# Fitting an antibody to the loops of a FeoA-like protein

How can a binder grip a surface made largely of loops, where glycines offer little but backbone and opposite charges lie side by side? This was the problem posed by a site on the ferrous iron transporter FeoA-like domain-containing protein from Burkholderiales.

Target sequence: MLLNDLPDGAHATVTRVVSSSKEVDAVSLRRLAELGFIPGEPVQLLRRGPGGREPLAVLIGDTMFGLRLLEAQCVEVSVEARAA

Starting antibody Fv: VH: QVQLVQSGAEVKKPGASVKVSCKASGYGALSQAIHWVRQAPGQGLEWMGWIIIINGTKNYAQKVQGRVTMTADTSTSTAYMDLRSLRSDDTAVYYCARGEDKEGLPVWGQGTTVTVSS VL: DIVMTQTPLSLSVTPGQPASISCKSSQSLVDEFGDEALYWYLQKPGQPPQLLIYEASNRFSGVPDRFSGSGSGTDFTLKISRVEAEDVGIYYCMQLAQEPSTFGQGTKVEIK

This is the structural model for those sequences.
């Protein structure tokens, strides 16, 4: 599933970052990886902007970022059924 | 090509409730917010809130928050707006509209006329 | 809530002449990405609103180039360079910078 498909408040784990649109270039994908969006990284979708649109407030590591929708659509995640 | 198809007109008495449906089709239909906007006869447009079909995330306008419930059915790609304790001033055309990141509300349903009369 | 004020509320225009509609917001409509969350709609009689302009100045797909939007911050303008019979209806500005989303009162455009 994609990061932007999570309900508000949901926790997940990044599985990979891939282009979802011709509008997202390699520089943008590299920036996501540099921000910590890498396989295995825990992530939380905190909330959405006005109208359910961007920015998507996302917590990765200890840092909150406001992502554009096109950026969030590039982040694949998995939802764990239970914590270890 | 995104399309929104709404349920048919309703006539209700004060105190009743109404549930309007909005079936969404096309790319991204489940993942984008479906907004609800109403228009009383001869009046302007009033935003009521939004819901995302795939996960049920929603937010209501403060003025209707105690009387409205927005739900979704992922399997049918349908959003619902249920308005309770109807009053005559709830008489309006109720629109659903698909939210888009840059384009705002580019796609609207055909509207559902709800008439509340004694 | 952000109040959206349109002027004029009514316009009667000779075909082929220009029209201009003002929309003023009580607060800035610039989002955190620097874009204007301001939209213009035309509602023809008996129809849902149809998008004309998004982010203050961008024409939506299929909208004729006689429509243009301008402005920033709190002051916005929709212009029709030459009004045609099909342009009759009520024009609304809308903001999505804050919830609740709000609309202007509408401007009715008629042909005289």
């Amino acid at each position: 599933m994609l990061l932007n498909d999570l309900p508000d408040g949901a926790h997940a784990t990044v599985t990979r970052v891939v282009s979802s649109s011709k509008e997202v270039d390699a520089v943008s994908l590299r920036r996501l990886a540099e921000l910590g969006f890498i396989p295995g990284e825990p992530v939380q979708l905190l909330r959405r902007g006005p109208g359910g649109r961007e920015p998507l407030a996302v917590l990765i590591g200890d840092t909150m970022f406001g992502l554009r929708l096109l950026e969030a659509q590039c982040v694949e995640v998995s939802v764990e059924a239970r914590a270890a | 090509q995104v399309q929104l198809v709404q349920s048919g007109a309703e006539v209700k008495k004060p105190g009743a409730s109404v549930k309007v449906s909005c079936k969404a089709s096309g790319y991204g239909a489940l993942s984008q917010a479906i907004h609800w906007v109403r228009q009383a006869p001869g009046q302007g447009l009033e935003w009521m809130g939004w819901i995302i079909i795939i996960n049920g995330t929603k937010n209501y306008a403060q003025k209707v928050q105690g009387r409205v419930t927005m739900t979704a059915d992922t399997s049918t790609s349908t959003a619902y707006m249920d308005l309770r304790s109807l009053r005559s001033d709830d008489t309006a055309v109720y629109y659903c509209a698909r939210g888009e990141d840059k384009e705002g509300l580019p796609v609207w349903g055909q509207g559902t006329t709800v008439t509340v009369s004694s | 809530d952000i109040v959206m004020t349109q002027t004029p509320l009514s316009l009667s225009v000779t075909p082929g002449q220009p029209a201009s509609i003002s929309c003023k917001s009580s607060q800035s409509l610039v989002d955190e990405f620097g874009d204007e969350a301001l939209y213009w709609y035309l509602q023809k009689p008996g129809q849902p609103p149809q998008l004309l302009i998004y982010e203050a100045s961008n024409r939506f797909s299929g909208v004729p180039d006689r429509f243009s939007g301008s402005g920033s911050g709190t002051d916005f303008t929709l212009k029709i360079s030459r009004v045609e019979a099909e342009d009759v209806g009520i024009y609304y500005c809308m903001q999505l910078a804050q919830e609740p989303s709000t609309f202007g009162q509408g401007t009715k455009v008629e042909i005289k």

All structures and outcomes came from computation, and none from experiment. Each candidate was made from and compared with the parent, the best design up to that point. Residues were numbered sequentially along each chain, without an antibody numbering scheme.

## Around target D5 and the glycine-rich loop

The first candidate carried heavy-chain S31T, replacing a CDR-H1 serine that hydrogen-bonded to target D5. Predicted binding was reduced. Threonine only grazed the aspartate, perhaps because its branched side chain oriented the hydroxyl poorly.

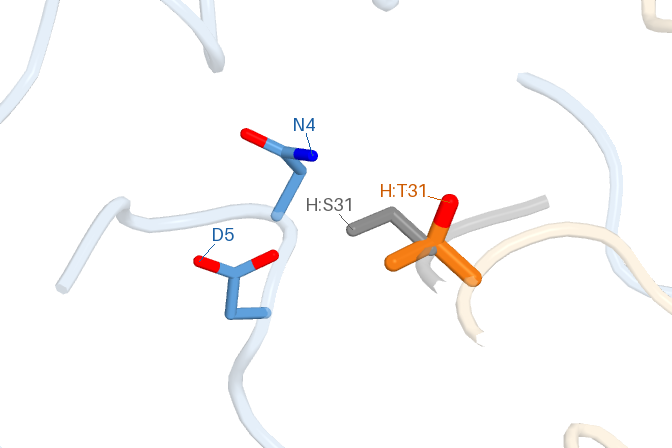
Heavy-chain S31T beside target N4 and D5, with the old side chain gray, the new one orange and target residues blue. In every panel, a dashed line is a polar contact in that particular model; only those that persist from model to model count as bonds in the text.

In CDR-L3, light-chain E99 rested against target P50 and hydrogen-bonded to the backbone of target G51. The mutation E99L greatly reduced predicted binding, and the complex could not be modelled reliably. Leucine may have fitted this tight turn badly, but no dependable structure showed why.

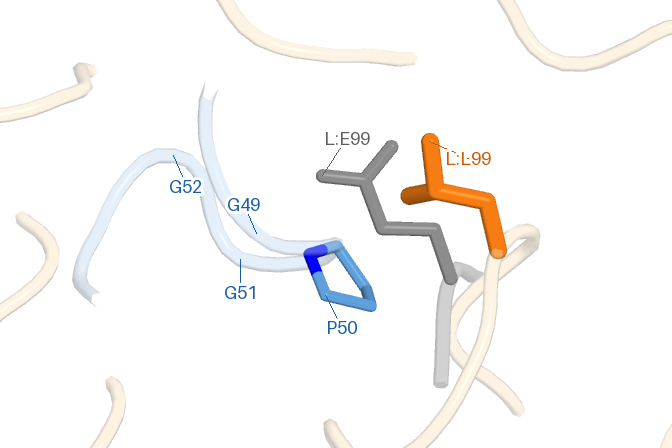
Light-chain E99L with target G49 through G52.

Heavy-chain A33R put a long, charged side chain in CDR-H1, where alanine had only brushed target G51. Predicted binding was reduced. Arginine formed a salt bridge with target D8 and met G52, but the antibody shifted, and heavy-chain S31 and H35 lost their hydrogen bonds. That displacement probably cost more than the bridge repaid.

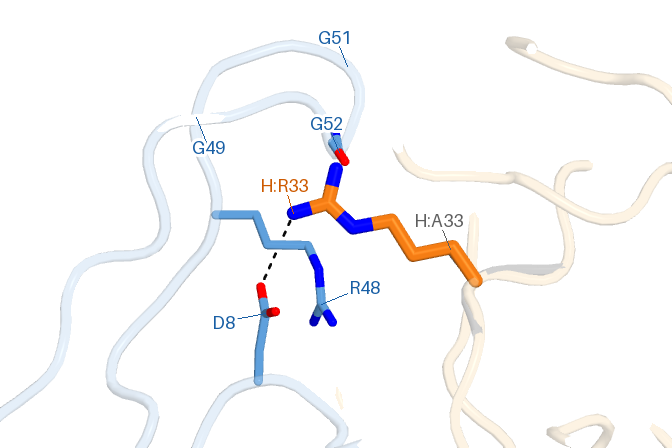
Heavy-chain A33R near target D8, G51 and G52, with the old binder superimposed on the new pose.

Next came heavy-chain N55Y + D101T. The CDR-H2 asparagine hydrogen-bonded to the target backbone at D5 and L6, while the CDR-H3 aspartate hydrogen-bonded to target R53 and E54. Predicted binding was sharply reduced, and no trustworthy arrangement emerged. Disruption of those bonds was plausible, although neither mutation could be blamed alone.

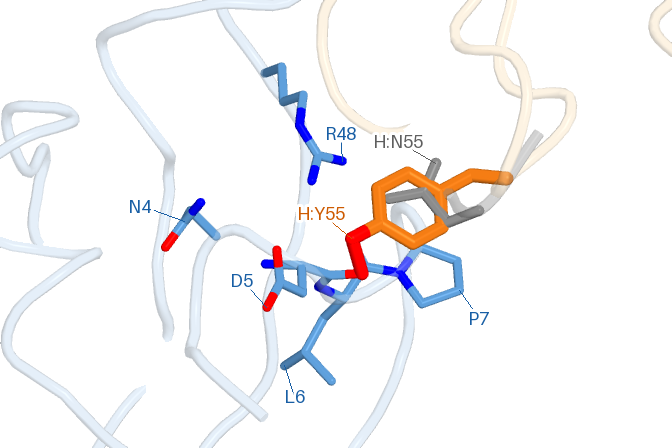
Heavy-chain N55Y near target D5, L6 and P7.

Heavy-chain A33P + light-chain A37V replaced alanines that scarcely reached target G51 and R53, respectively. This pair improved predicted binding and became the parent. Proline settled against target G52 and light-chain L96 gained contact with target G51, while valine stayed marginal. Closer packing around the glycines was the likely benefit.

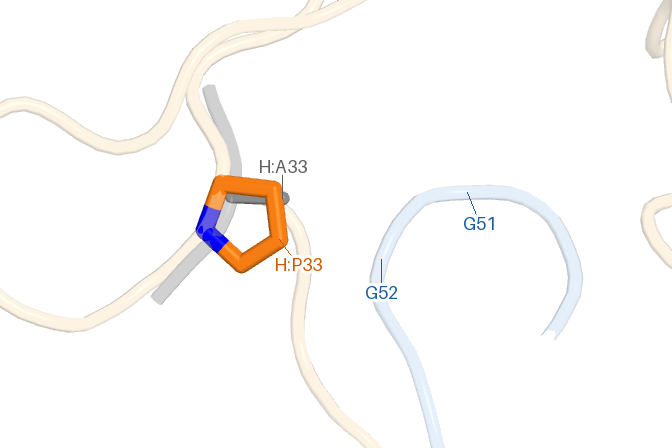
Heavy-chain A33P beside target G51 and G52.

## Target R53 and its neighbours

Heavy-chain E100R + light-chain F33Y changed a glutamate at the fringe of target R53 and a CDR-L1 phenylalanine lying across target E54, P55 and R68. Predicted binding was greatly reduced. The new arginine found no lasting partner, and tyrosine lacked the proline contact. Either poorer ring packing or added positive charge near target R53 could have been responsible.

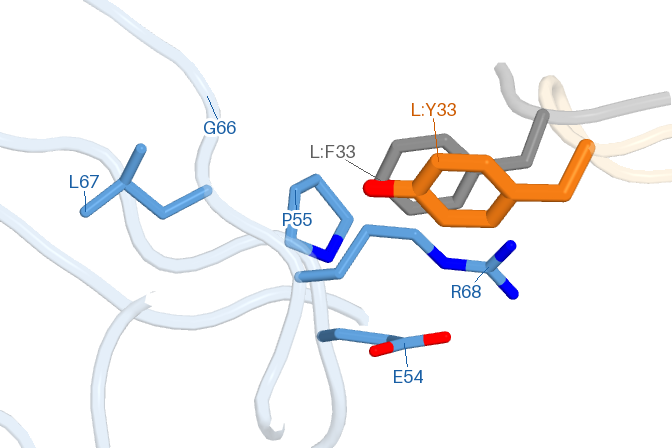
Light-chain F33Y with target E54, P55 and R68.

Heavy-chain G99L added a side chain at a CDR-H3 position that had made no consistent contact. Predicted binding improved, and the mutation was carried forward. Leucine packed against target R53, as light-chain V37 now did too. Enclosing the arginine's hydrocarbon stem apparently outweighed the hydrogen bonds lost by heavy-chain D101.

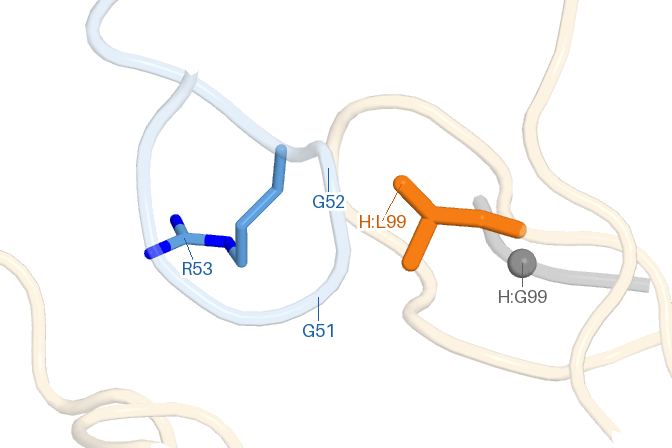
Heavy-chain G99L beside target G51, G52 and R53.

In heavy-chain D101L + light-chain A97L, the aspartate had touched target L69 and sat near the like-charged E54, while the alanine had skimmed target P50. Predicted binding was strongly reduced. Heavy-chain L101 added packing on target E54, and light-chain L97 gained nothing. Losses elsewhere may have dominated, since target R53 lost its salt bridge to light-chain D31 and its packing with light-chain V37.

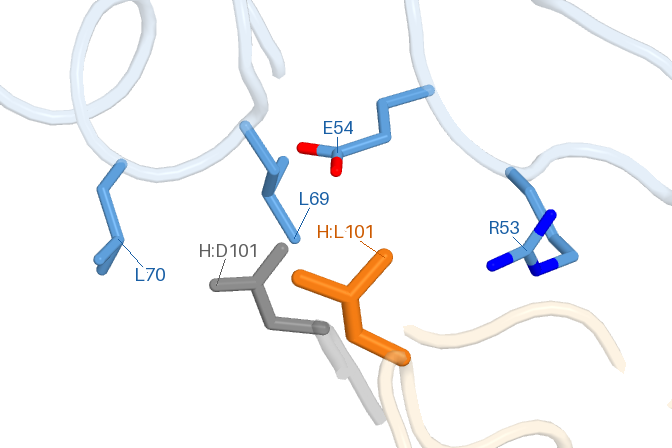
Heavy-chain D101L among target R53, E54 and L69.

Heavy-chain T57V + light-chain D31L replaced a threonine hydrogen-bonded to the backbone of target D8 and the aspartate paired with target R53. The result was reduced predicted binding. Valine lay against target P7 and D8, and leucine hardly reached the arginine. Nonpolar contact seemed a poor exchange for these polar interactions.

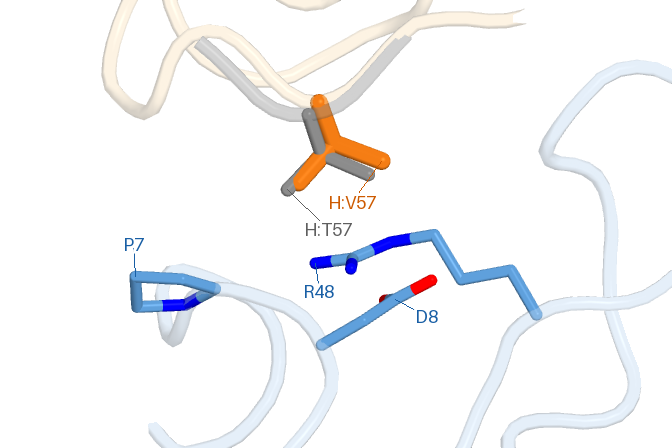
Heavy-chain T57V near target P7, D8 and R48.

Light-chain L96V + E99V altered the leucine contacting target G51 and R53 and the glutamate contacting target P50 and G51. Predicted binding was essentially unchanged, so the parent stayed. The valines kept the packing on target R53 and P50, suggesting that the glutamate's hydrogen bond was dispensable here and that E99L had suffered from its shape or its earlier background.

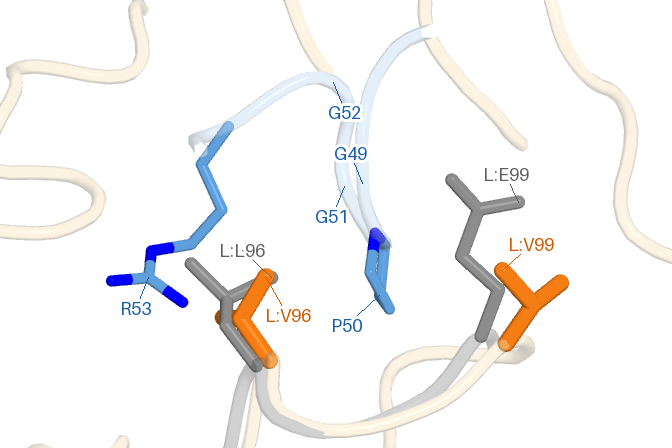
Light-chain L96V + E99V along target G49 through R53.

Heavy-chain L99F + light-chain V37A enlarged one side chain touching target R53 and shrank another. Together they reduced predicted binding. Phenylalanine maintained contact, but alanine nearly lost it, and heavy-chain S31 no longer bonded to target D5. Extra bulk on one side apparently could not replace support on the other.

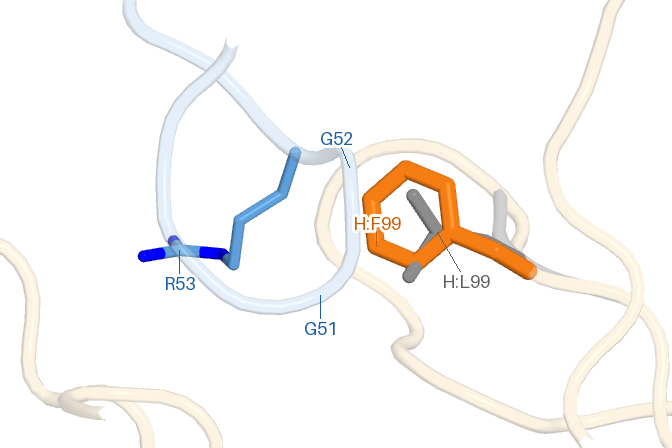
Heavy-chain L99F with target G51, G52 and R53.

Heavy-chain I52D + light-chain V37E introduced acids where nonpolar side chains lay against target R48 and R53, respectively. Predicted binding was reduced. Aspartate made little contact. Target R53 gained salt bridges to light-chain E37 and E55 and heavy-chain D101, but lost its bridge to light-chain D31 and its packing with light-chain L96. The new pairs probably did not offset lost packing and the cost of stripping water from charges.

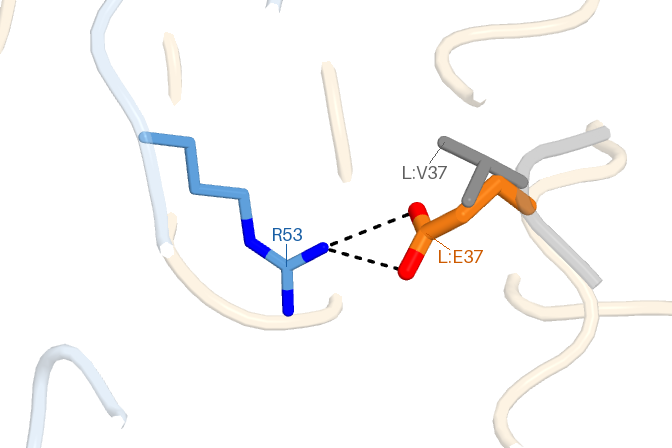
Light-chain V37E beside target R53.

## The target P55 patch and the CDR-H1 and CDR-H2 contacts

Light-chain F33T removed the ring covering target E54, P55 and R68. This mutation alone reduced predicted binding. Threonine made no persistent contact, presumably being too short to span the patch.

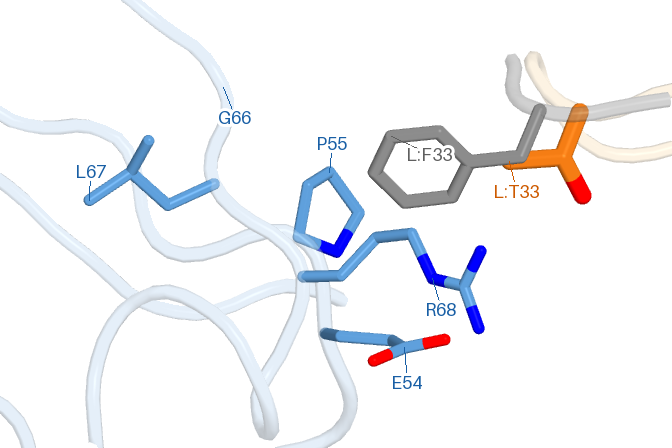
Light-chain F33T with target E54, P55 and R68.

Heavy-chain S31N + light-chain Q98E changed the serine bonded to target D5 and a glutamine at the edge of target P50. Predicted binding was improved, making this candidate the parent. Asparagine kept the hydrogen bond and glutamate remained peripheral, so the contacts did not explain the gain.

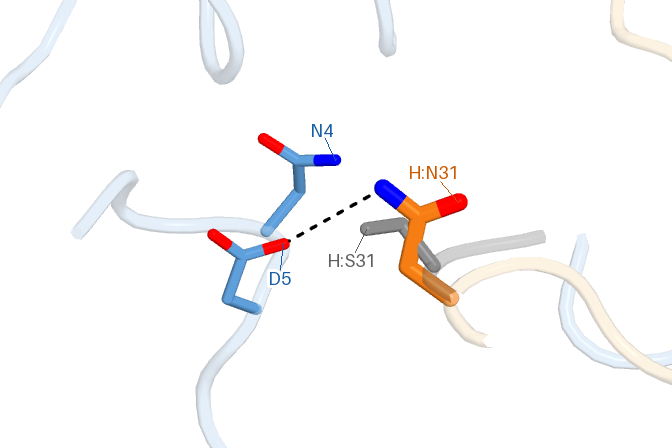
Heavy-chain S31N beside target N4 and D5.

Light-chain E32W replaced a CDR-L1 glutamate that leaned on target P55. It left predicted binding about the same and was not retained. Tryptophan touched both target P55 and G66, but the added surface seemed to be worth little.

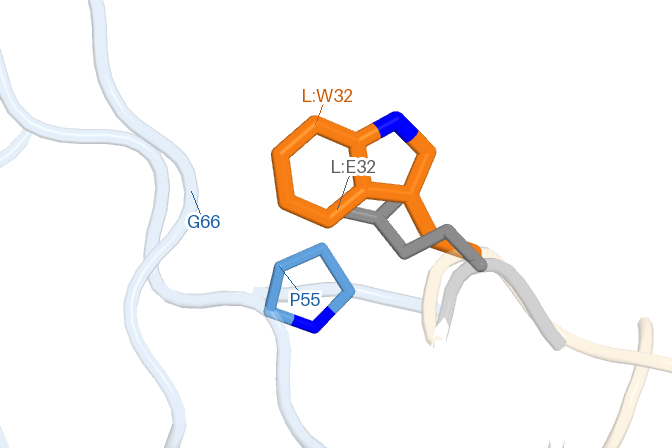
Light-chain E32W near target P55 and G66.

Light-chain F33E + L96Q put polar groups in place of the ring over target E54, P55 and R68 and the leucine against target R53. Predicted binding was severely reduced. The antibody could not be placed with confidence, so lost nonpolar packing remained only a possible explanation.

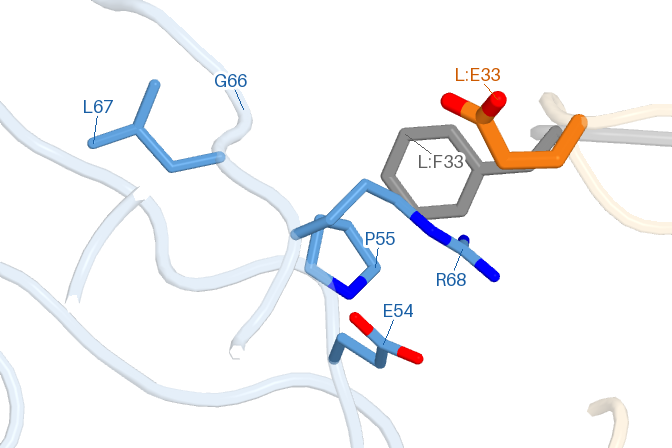
Light-chain F33E near target E54, P55 and R68.

Heavy-chain I52E + light-chain F33N exchanged the isoleucine against target R48 and that same ring. Predicted binding was reduced by a wide margin. Glutamate formed a salt bridge with target R48, but asparagine merely grazed target R68, and light-chain E32 lost contact with target P55. The bridge apparently could not compensate for the packing surrendered.

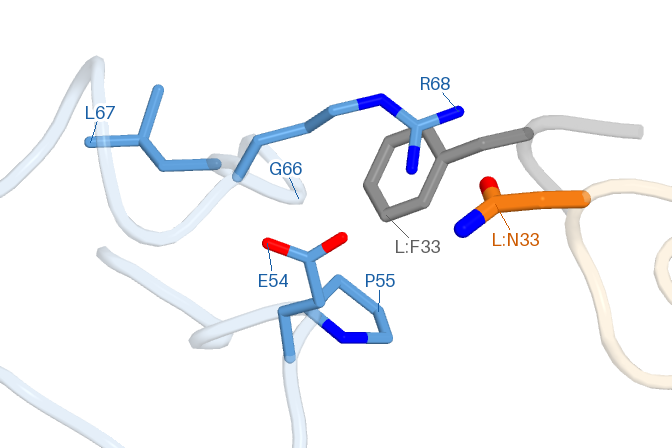
Light-chain F33N beside target E54, P55 and R68.

Heavy-chain W50L shrank the CDR-H2 tryptophan lying over target G51 and G52. Predicted binding was greatly reduced. Leucine reached only the first glycine, and heavy-chain N55 and T57 lost hydrogen bonds to the target backbone at D5 and D8. The broad ring probably both covered the glycines and positioned its neighbours.

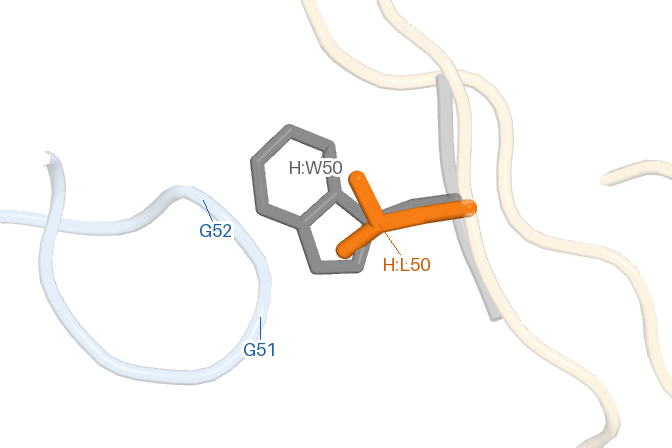
Heavy-chain W50L with target G51 and G52.

## The whole interface

The best design combined heavy-chain S31N + A33P + G99L with light-chain A37V + Q98E. Its predicted binding was greatly improved over the start, and its interface was modelled with confidence.

Final sequences: VH: QVQLVQSGAEVKKPGASVKVSCKASGYGALNQPIHWVRQAPGQGLEWMGWIIIINGTKNYAQKVQGRVTMTADTSTSTAYMDLRSLRSDDTAVYYCARLEDKEGLPVWGQGTTVTVSS VL: DIVMTQTPLSLSVTPGQPASISCKSSQSLVDEFGDEVLYWYLQKPGQPPQLLIYEASNRFSGVPDRFSGSGSGTDFTLKISRVEAEDVGIYYCMQLAEEPSTFGQGTKVEIK

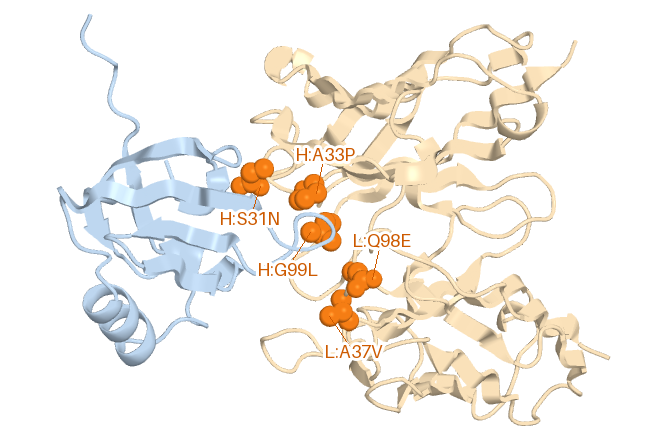
The final complex, with the target pale blue, the binder pale orange and side chains that differ from the start as orange spheres.

The predictions favored a close fit around target G51 and G52, with a broad aromatic at heavy-chain 50, a compact residue at heavy-chain 33 and a hydrogen bond from heavy-chain H35. Target R53 was best served by aliphatic side chains at heavy-chain 99 and light-chain 37 and 96, with an acid at light-chain 31. The target P55 patch preferred phenylalanine at light-chain 33, while light-chain D35 paired with target R68. Small polar residues at heavy-chain 31, 55 and 57 supplied hydrogen bonds along target D5 to D8, and heavy-chain I52 gave target R48 a nonpolar neighbour.

Although paired mutations left some individual roles uncertain, the predictions argued against shrinking the two aromatics, crowding the glycine turn with a long side chain, or trading established packing and hydrogen bonds for new salt bridges.